Sequence changes in a minibinder against a Micrococcales META domain-containing protein

Target, the META domain-containing protein: MHRRRSLLVIPATLSIGLASCASPAEPDWDTAQAQADAFIETAATSESSLGAGTWRATQSEEVPFDGVTLSYPAEARIEGISVACFGGGEASFGAMVRAESSWSGIDPFTLTCDSQPRTVPLAAPLEQISAIRLSGGVEDSAGAVIAAAVTGATE

Starting minibinder: GVRVRIEDDRLRLELDLEPGETVRVYPRVRGEEGEAEAENSNREPATIRVIVPAADTVLRIER

Here is the predicted structure of the unmutated complex.
Amino acid sequence: MHRRRSLLVIPATLSIGLASCASPAEPDWDTAQAQADAFIETAATSESSLGAGTWRATQSEEVPFDGVTLSYPAEARIEGISVACFGGGEASFGAMVRAESSWSGIDPFTLTCDSQPRTVPLAAPLEQISAIRLSGGVEDSAGAVIAAAVTGATE
Amino acid sequence: GVRVRIEDDRLRLELDLEPGETVRVYPRVRGEEGEAEAENSNREPATIRVIVPAADTVLRIER
Repeated sequence: MHRRRSLLVIPATLSIGLASCASPAEPDWDTAQAQADAFIETAATSESSLGAGTWRATQSEEVPFDGVTLSYPAEARIEGISVACFGGGEASFGAMVRAESSWSGIDPFTLTCDSQPRTVPLAAPLEQISAIRLSGGVEDSAGAVIAAAVTGATE
Repeated sequence: GVRVRIEDDRLRLELDLEPGETVRVYPRVRGEEGEAEAENSNREPATIRVIVPAADTVLRIER
């Protein structure tokens, strides 16, 4: 009784090791930036716009993260803050406002970078605001683009 | 660099920041001078874009 054994010599198909050993994939920066730009352009058409901005957030050792500060010499009543994140993953967003020479923070919260606008919860309009700092960053992704818009009226 | 456009009564800024760089711009908003500040705390160069209400004005930019 003869058994034939075929030796399957799998030659070195050195399939390159899995890409899973690579760094996290970067977002599509051009697409994320274009979406963020459209968000702030749309927000800026409102008669109640107090300004808007975008910034690119990458991993950072510092807290708070990058952002934009807007100042209102005539002071402002801030009625709303809208924010969106683009490029996938998660980001942290926070804001600080200046009234009567003192800064106070709005609690930071996590954004999903899925292009969906979020409204920052405010119990009431923020009165007599001379400046707002909008900030945010990423911890576990290669980066994202964050956009934020402020609405209200100047005094 | 810094790129500035005024269109539809809005000031549009595009700010290219080196790592650790802060830029202040002083736009005029309905006859009053305002301030916008952008900071790049990342290790990479970054572009920050800002849109604010504006009237015709000469911007002051401070680095």

The site offered two exposed strand edges. Binder Glu35, Glu37 and Glu39, in strand 4, paired backbone to backbone with target Ser71, Thr69 and Gly67. Binder Arg49 and Ile51, in strand 5, paired with target Thr54 and Ala52 and laid their side chains against the target helix carrying Asp37, Ile40, Glu41 and Ala44. Binder strand 2 reached the same helix through Arg10 and Arg12. All structures and binding outcomes here were computed, and none was checked by experiment.

1. The first candidate carried G34R/N40V. Binder Gly34, in the loop before strand 4, had grazed target Ser71 and Pro73, and Asn40, in that strand, had grazed target Asp66. The binder was predicted to bind far less readily. No reliable pose emerged, so neither change could be singled out.

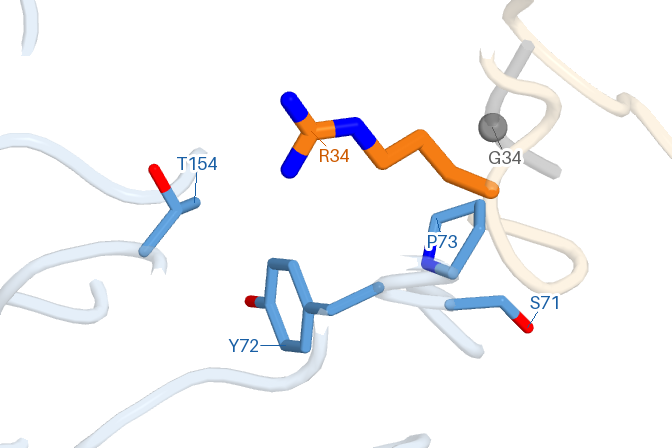
G34R overlaid on the earlier pose near target Ser71, Tyr72 and Pro73, with the old residue gray, the new one orange and target residues blue. Throughout, dashed lines are the polar contacts of just the one model drawn; some don't hold up in repeat predictions, and the text doesn't count them.

2. R12E/R43S replaced binder Arg12, which had formed a salt bridge with target Glu41, and loop residue Arg43, which had no lasting contact. Predicted affinity increased, and this became the parent sequence. Neither new residue engaged the target, but binder Pro53 settled against target Leu50 and Gly51, and binder Arg49 added a backbone hydrogen bond to target Thr54. Better seating of strand 5 may have outweighed the lost bridge.

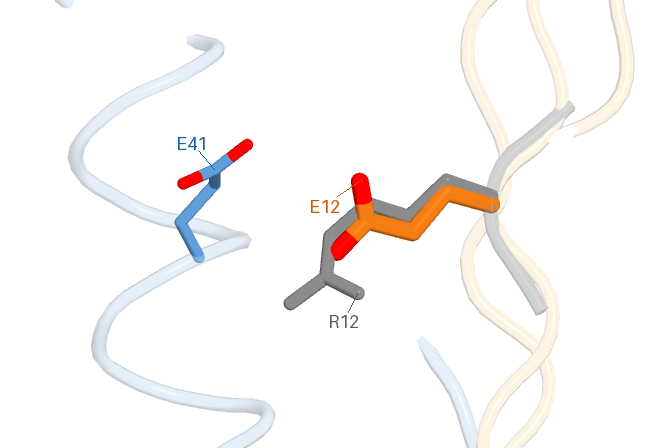
R12E beside target Glu41.

3. The binder was changed by E12R/N40R, where Glu12 had been unengaged and Asn40 had brushed target Asp66. Modelled binding was impaired. The bridge to target Glu41 returned, but binder Arg40 found no partner, the pose shifted, and binder Asn42 lost its hydrogen bond to target Thr58. Arg40 may have disturbed the binder loop that followed it.

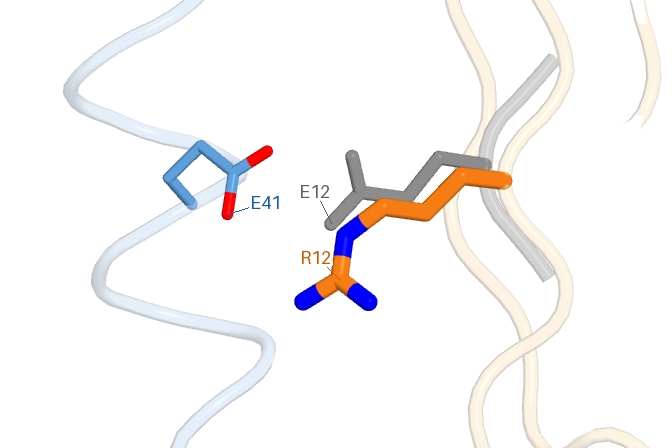
E12R beside target Glu41.

4. A36N/E37L/V50S altered both pairing strands. Binder Ala36 had lain lightly against target Thr69 and Leu70, Glu37 had paired with target Thr69, and Val50 had rested on target Val68. This candidate was expected to bind much less readily, and it could not be placed with confidence. Putting polar groups beside the target's leucine and valine was a plausible cause, though no change was tested alone.

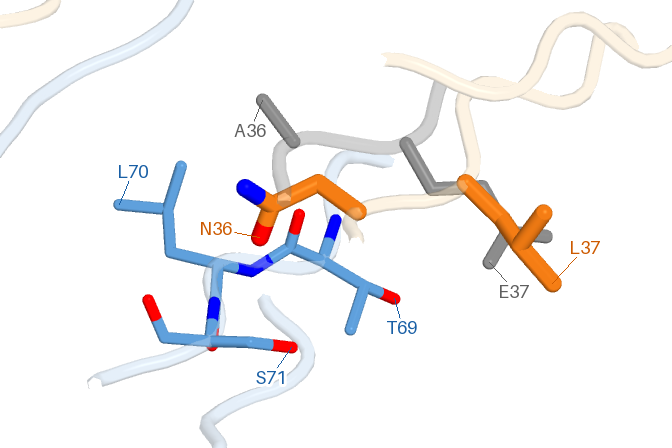
E37L and A36N overlaid on the earlier pose along target Thr69, Leu70 and Ser71.

5. G34A/N40R changed two binder residues that had only skimmed the target, at its Pro73 and Asp66 respectively. Computed affinity fell sharply relative to the parent sequence. There was no dependable complex to inspect, and such faint original contacts did not explain the drop.

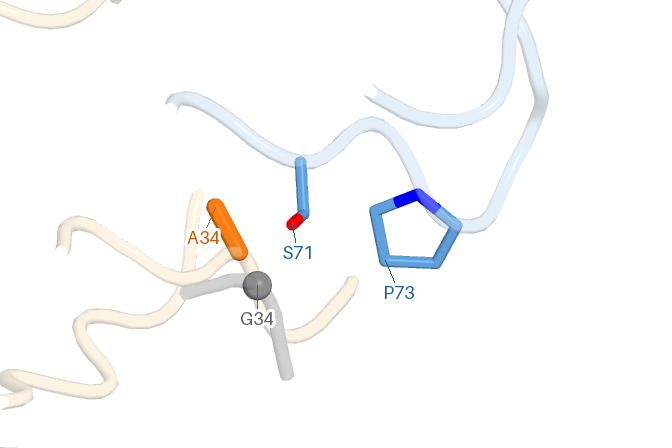
G34A near target Ser71 and Pro73.

6. Next came E33D/A38I/E39P. Binder Glu33 and Ala38 had marginal contact with target Pro73 and Gly67, while Glu39 had paired with target Gly67 and formed a salt bridge with target Arg133. Predicted binding was severely impaired, with no trustworthy pose. Proline lacks both an amide hydrogen and a charge, which made E39P a natural suspect, although the bulkier isoleucine could also have contributed.

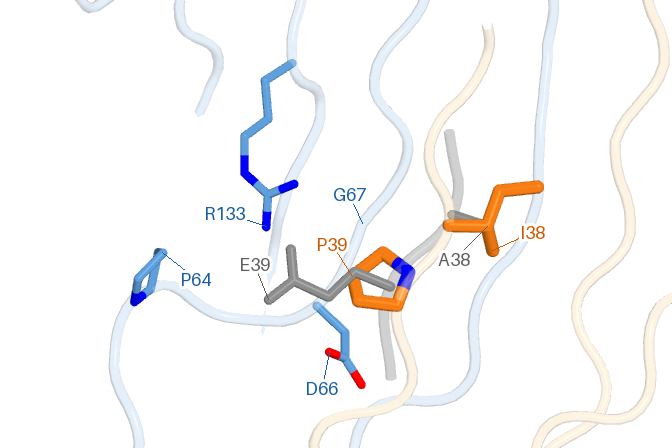
E39P and A38I near target Asp66, Gly67 and Arg133.

7. D8E/N40R lengthened binder Asp8, a loop residue with no stable contact, and replaced Asn40 at the fringe of target Asp66. The binder was predicted to bind far less readily and had no convincing placement. Every candidate containing N40R had lost ground, which suggested that arginine suited this position poorly, though it never appeared alone.

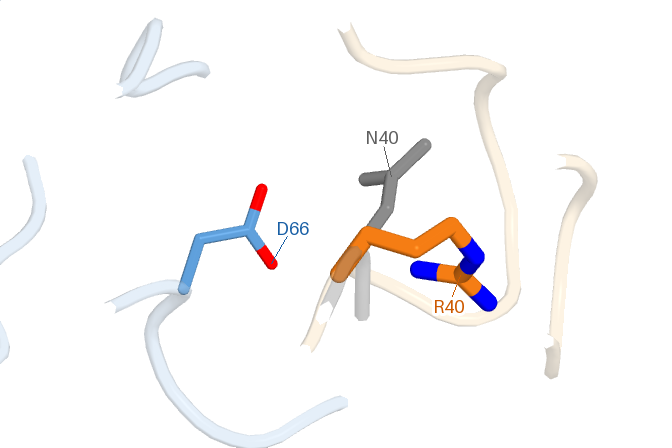
N40R near target Asp66.

8. In A36S/I51L, binder Ala36 had brushed target Thr69 and Leu70, and Ile51 had nestled among target Ile40, Glu41 and Ala44 while pairing with target Ala52. Modelled affinity decreased greatly, leaving the pose unresolved. Isoleucine's beta branch may have suited both the binder strand and the target helix surface, or serine may have been too polar at position 36.

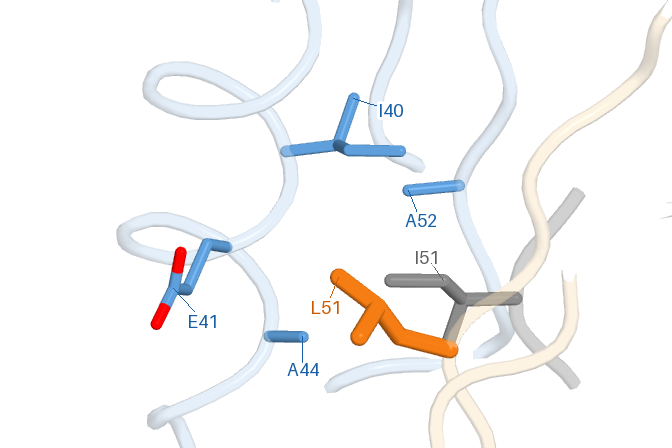
I51L among target Ile40, Glu41, Ala44 and Ala52.

9. The binder was changed by R10L/E33S. In the parent sequence, Arg10 had only grazed target Glu41, Ala44 and Thr45, and Glu33 had grazed target Pro73. A large loss of predicted binding followed, and no pose was credible. The slight contacts at stake offered no clear explanation.

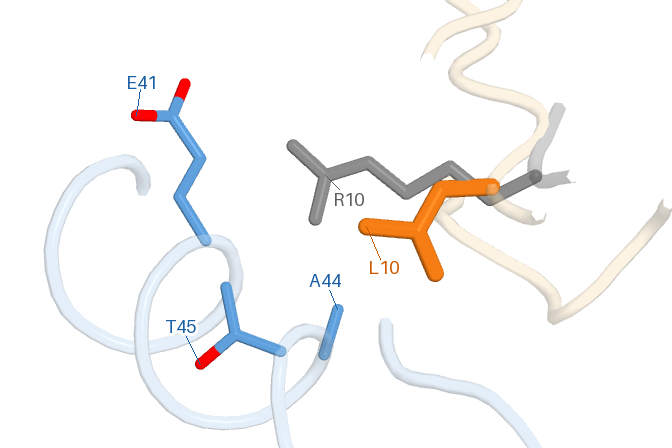
R10L facing target Glu41, Ala44 and Thr45.

10. E12R/G34A/E37G replaced the binder's unengaged Glu12, its Gly34 at the edge of target Pro73, and its Glu37, which had paired with target Thr69. This candidate was predicted to bind far more readily and became the parent sequence. Binder Arg12 regained its packing and salt bridge with target Glu41, Ala34 packed against target Pro73, and Gly37 kept the backbone pairing. Binder Arg10 also recovered a hydrogen bond to the backbone of target Ser46. Charge pairing and a methyl group against the proline ring probably helped, but the credit could not be divided. E12R and G34A had each lost ground alongside N40R, so context evidently mattered.

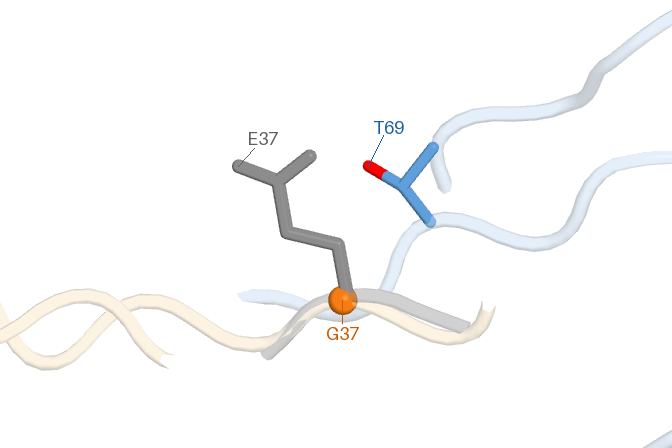
E37G opposite target Thr69.

11. A34R/E35P replaced binder Ala34, which had rested on target Pro73, and Glu35, whose backbone had bonded to target Ser71. Computed affinity decreased. Binder Arg34 reached target Tyr72 and the backbone of target Leu50, while Pro35 touched target Ser71 and Pro73 but kept only part of the backbone bonding. Binder Arg30 also lost its hydrogen bond to target Thr154. The new contacts may not have made up for proline's missing amide hydrogen.

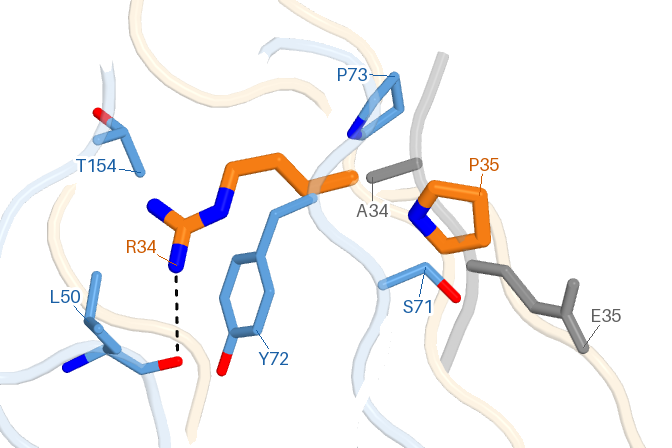
E35P and A34R near target Leu50, Ser71, Tyr72 and Pro73.

12. A36L/A38E enlarged two alanines in binder strand 4, the first just touching target Thr69 and Leu70 and the second target Gly67. Modelled binding was heavily impaired, without a reliable pose. Together with candidates 4, 6 and 8, this suggested that these positions needed to stay small for the strands to meet.

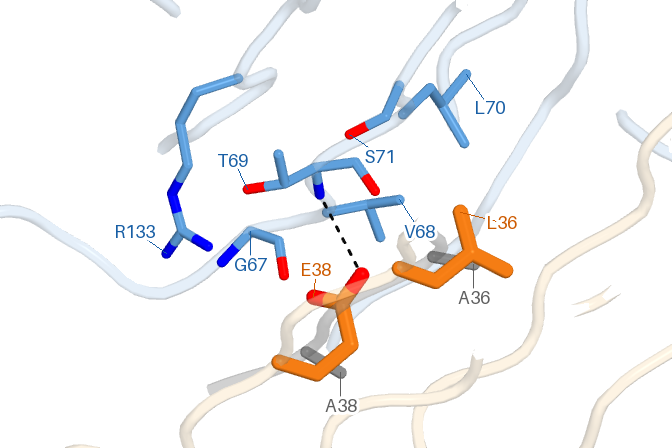
A36L and A38E along target Gly67 to Ser71, with target Arg133.

13. With R30Q/G37V, the binder gave up loop residue Arg30, hydrogen bonded to target Thr154, and Gly37, which had offered target Thr69 only its backbone. It was expected to bind more readily, and both changes entered the parent sequence. Binder Gln30 scarcely reached target Thr154, whereas Val37 kept the pairing and added packing against target Thr69. Valine's strand preference and compact nonpolar surface were the likelier source of the gain, though R30Q could not be excluded.

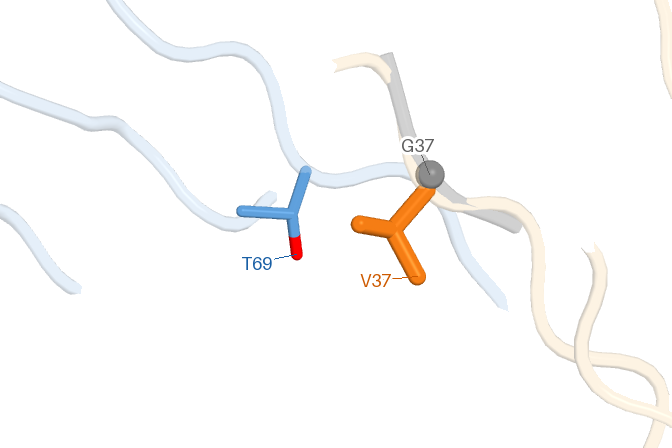
G37V opposite target Thr69.

14. A34R/E35P/I48V changed binder residues that had respectively packed against target Pro73, paired with target Ser71 and leaned on target Trp55. Predicted affinity decreased from that of the parent sequence. Binder Arg34 still met target Pro73, but Pro35 lost the backbone bonds and Val48 no longer packed against the tryptophan. Weaker pairing and a shorter side chain probably both played a part.

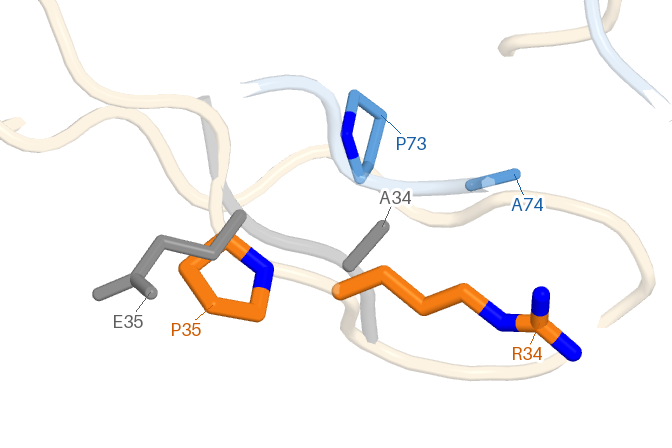
E35P and A34R near target Pro73 and Ala74, with the earlier binder overlaid on the new pose.

15. The binder was changed by E32L/T47S. Its loop residue Glu32 had lain against target Pro73, and Thr47, in strand 5, had skimmed target Gln33 and Thr54. Computed binding suffered badly. Binder Ser47 paired with target Arg56, but the pose shifted, Leu32 made no lasting contact, and binder Ala34 and Val37 lost their packing. Extra pairing on one strand seemed to come at the expense of the other.

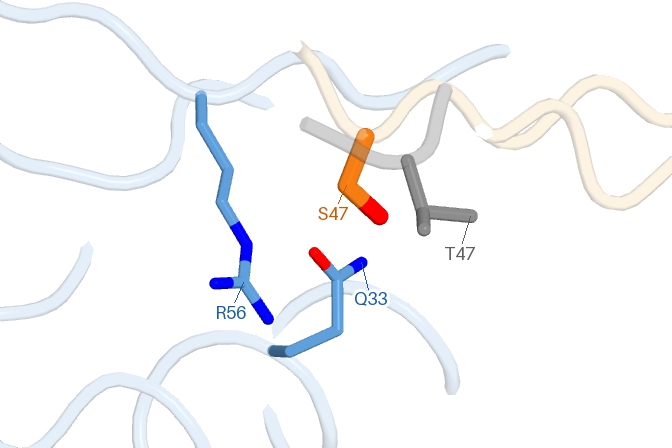
T47S near target Gln33 and Arg56.

16. P27Y/E33T replaced binder Pro27, in strand 3 with no stable contact, and Glu33, on the margin of target Pro73. The candidate was predicted to bind about as before, and the parent sequence was kept. Binder Tyr27 and Thr33 only grazed target Ser71 and Pro73, probably too lightly to matter.

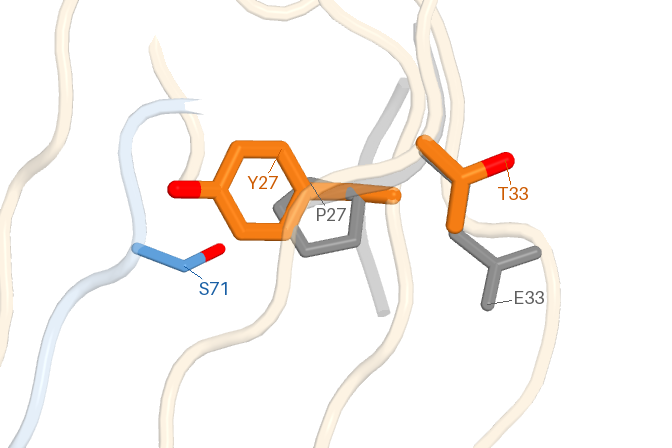
E33T and P27Y shown with target Ser71.

The best design was candidate 13, which differed from the start by R30Q/G34A/E37V/R43S. It had a confidently modelled interface and far better predicted binding than the starting minibinder.

Final sequence: GVRVRIEDDRLRLELDLEPGETVRVYPRVQGEEAEAVAENSNSEPATIRVIVPAADTVLRIER

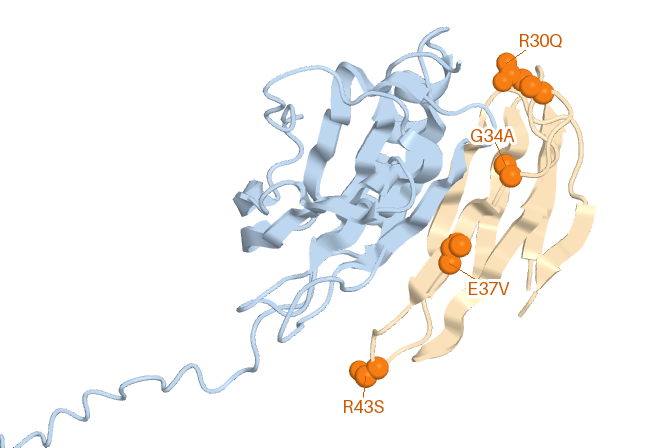
The whole final complex, with the target pale blue, the binder pale orange and the side chains that differ from the start as orange spheres.

Overall, the predictions favored a binder that paired with both target strand edges, through positions 35, 37 and 39 on one side and 49 and 51 on the other. They favored compact nonpolar side chains alongside that pairing: binder Ala34 on target Pro73, Val37 on target Thr69, Ile48 on target Trp55, Val50 on target Val68 and Ile51 on the target helix. Binder Arg12, Glu39 and Arg49 complemented the charges of target Glu41, Arg133 and Asp37, although one improved candidate did without the first bridge. Binder Arg10, Ser41 and Asn42 added hydrogen bonds.

The predictions disfavored candidates with proline at binder position 35 or 39, larger or polar residues at 36 and 38, a replacement for Asn40, or altered hydrophobic side chains in strand 5. Because changes always came in groups, each of these preferences remained an inference.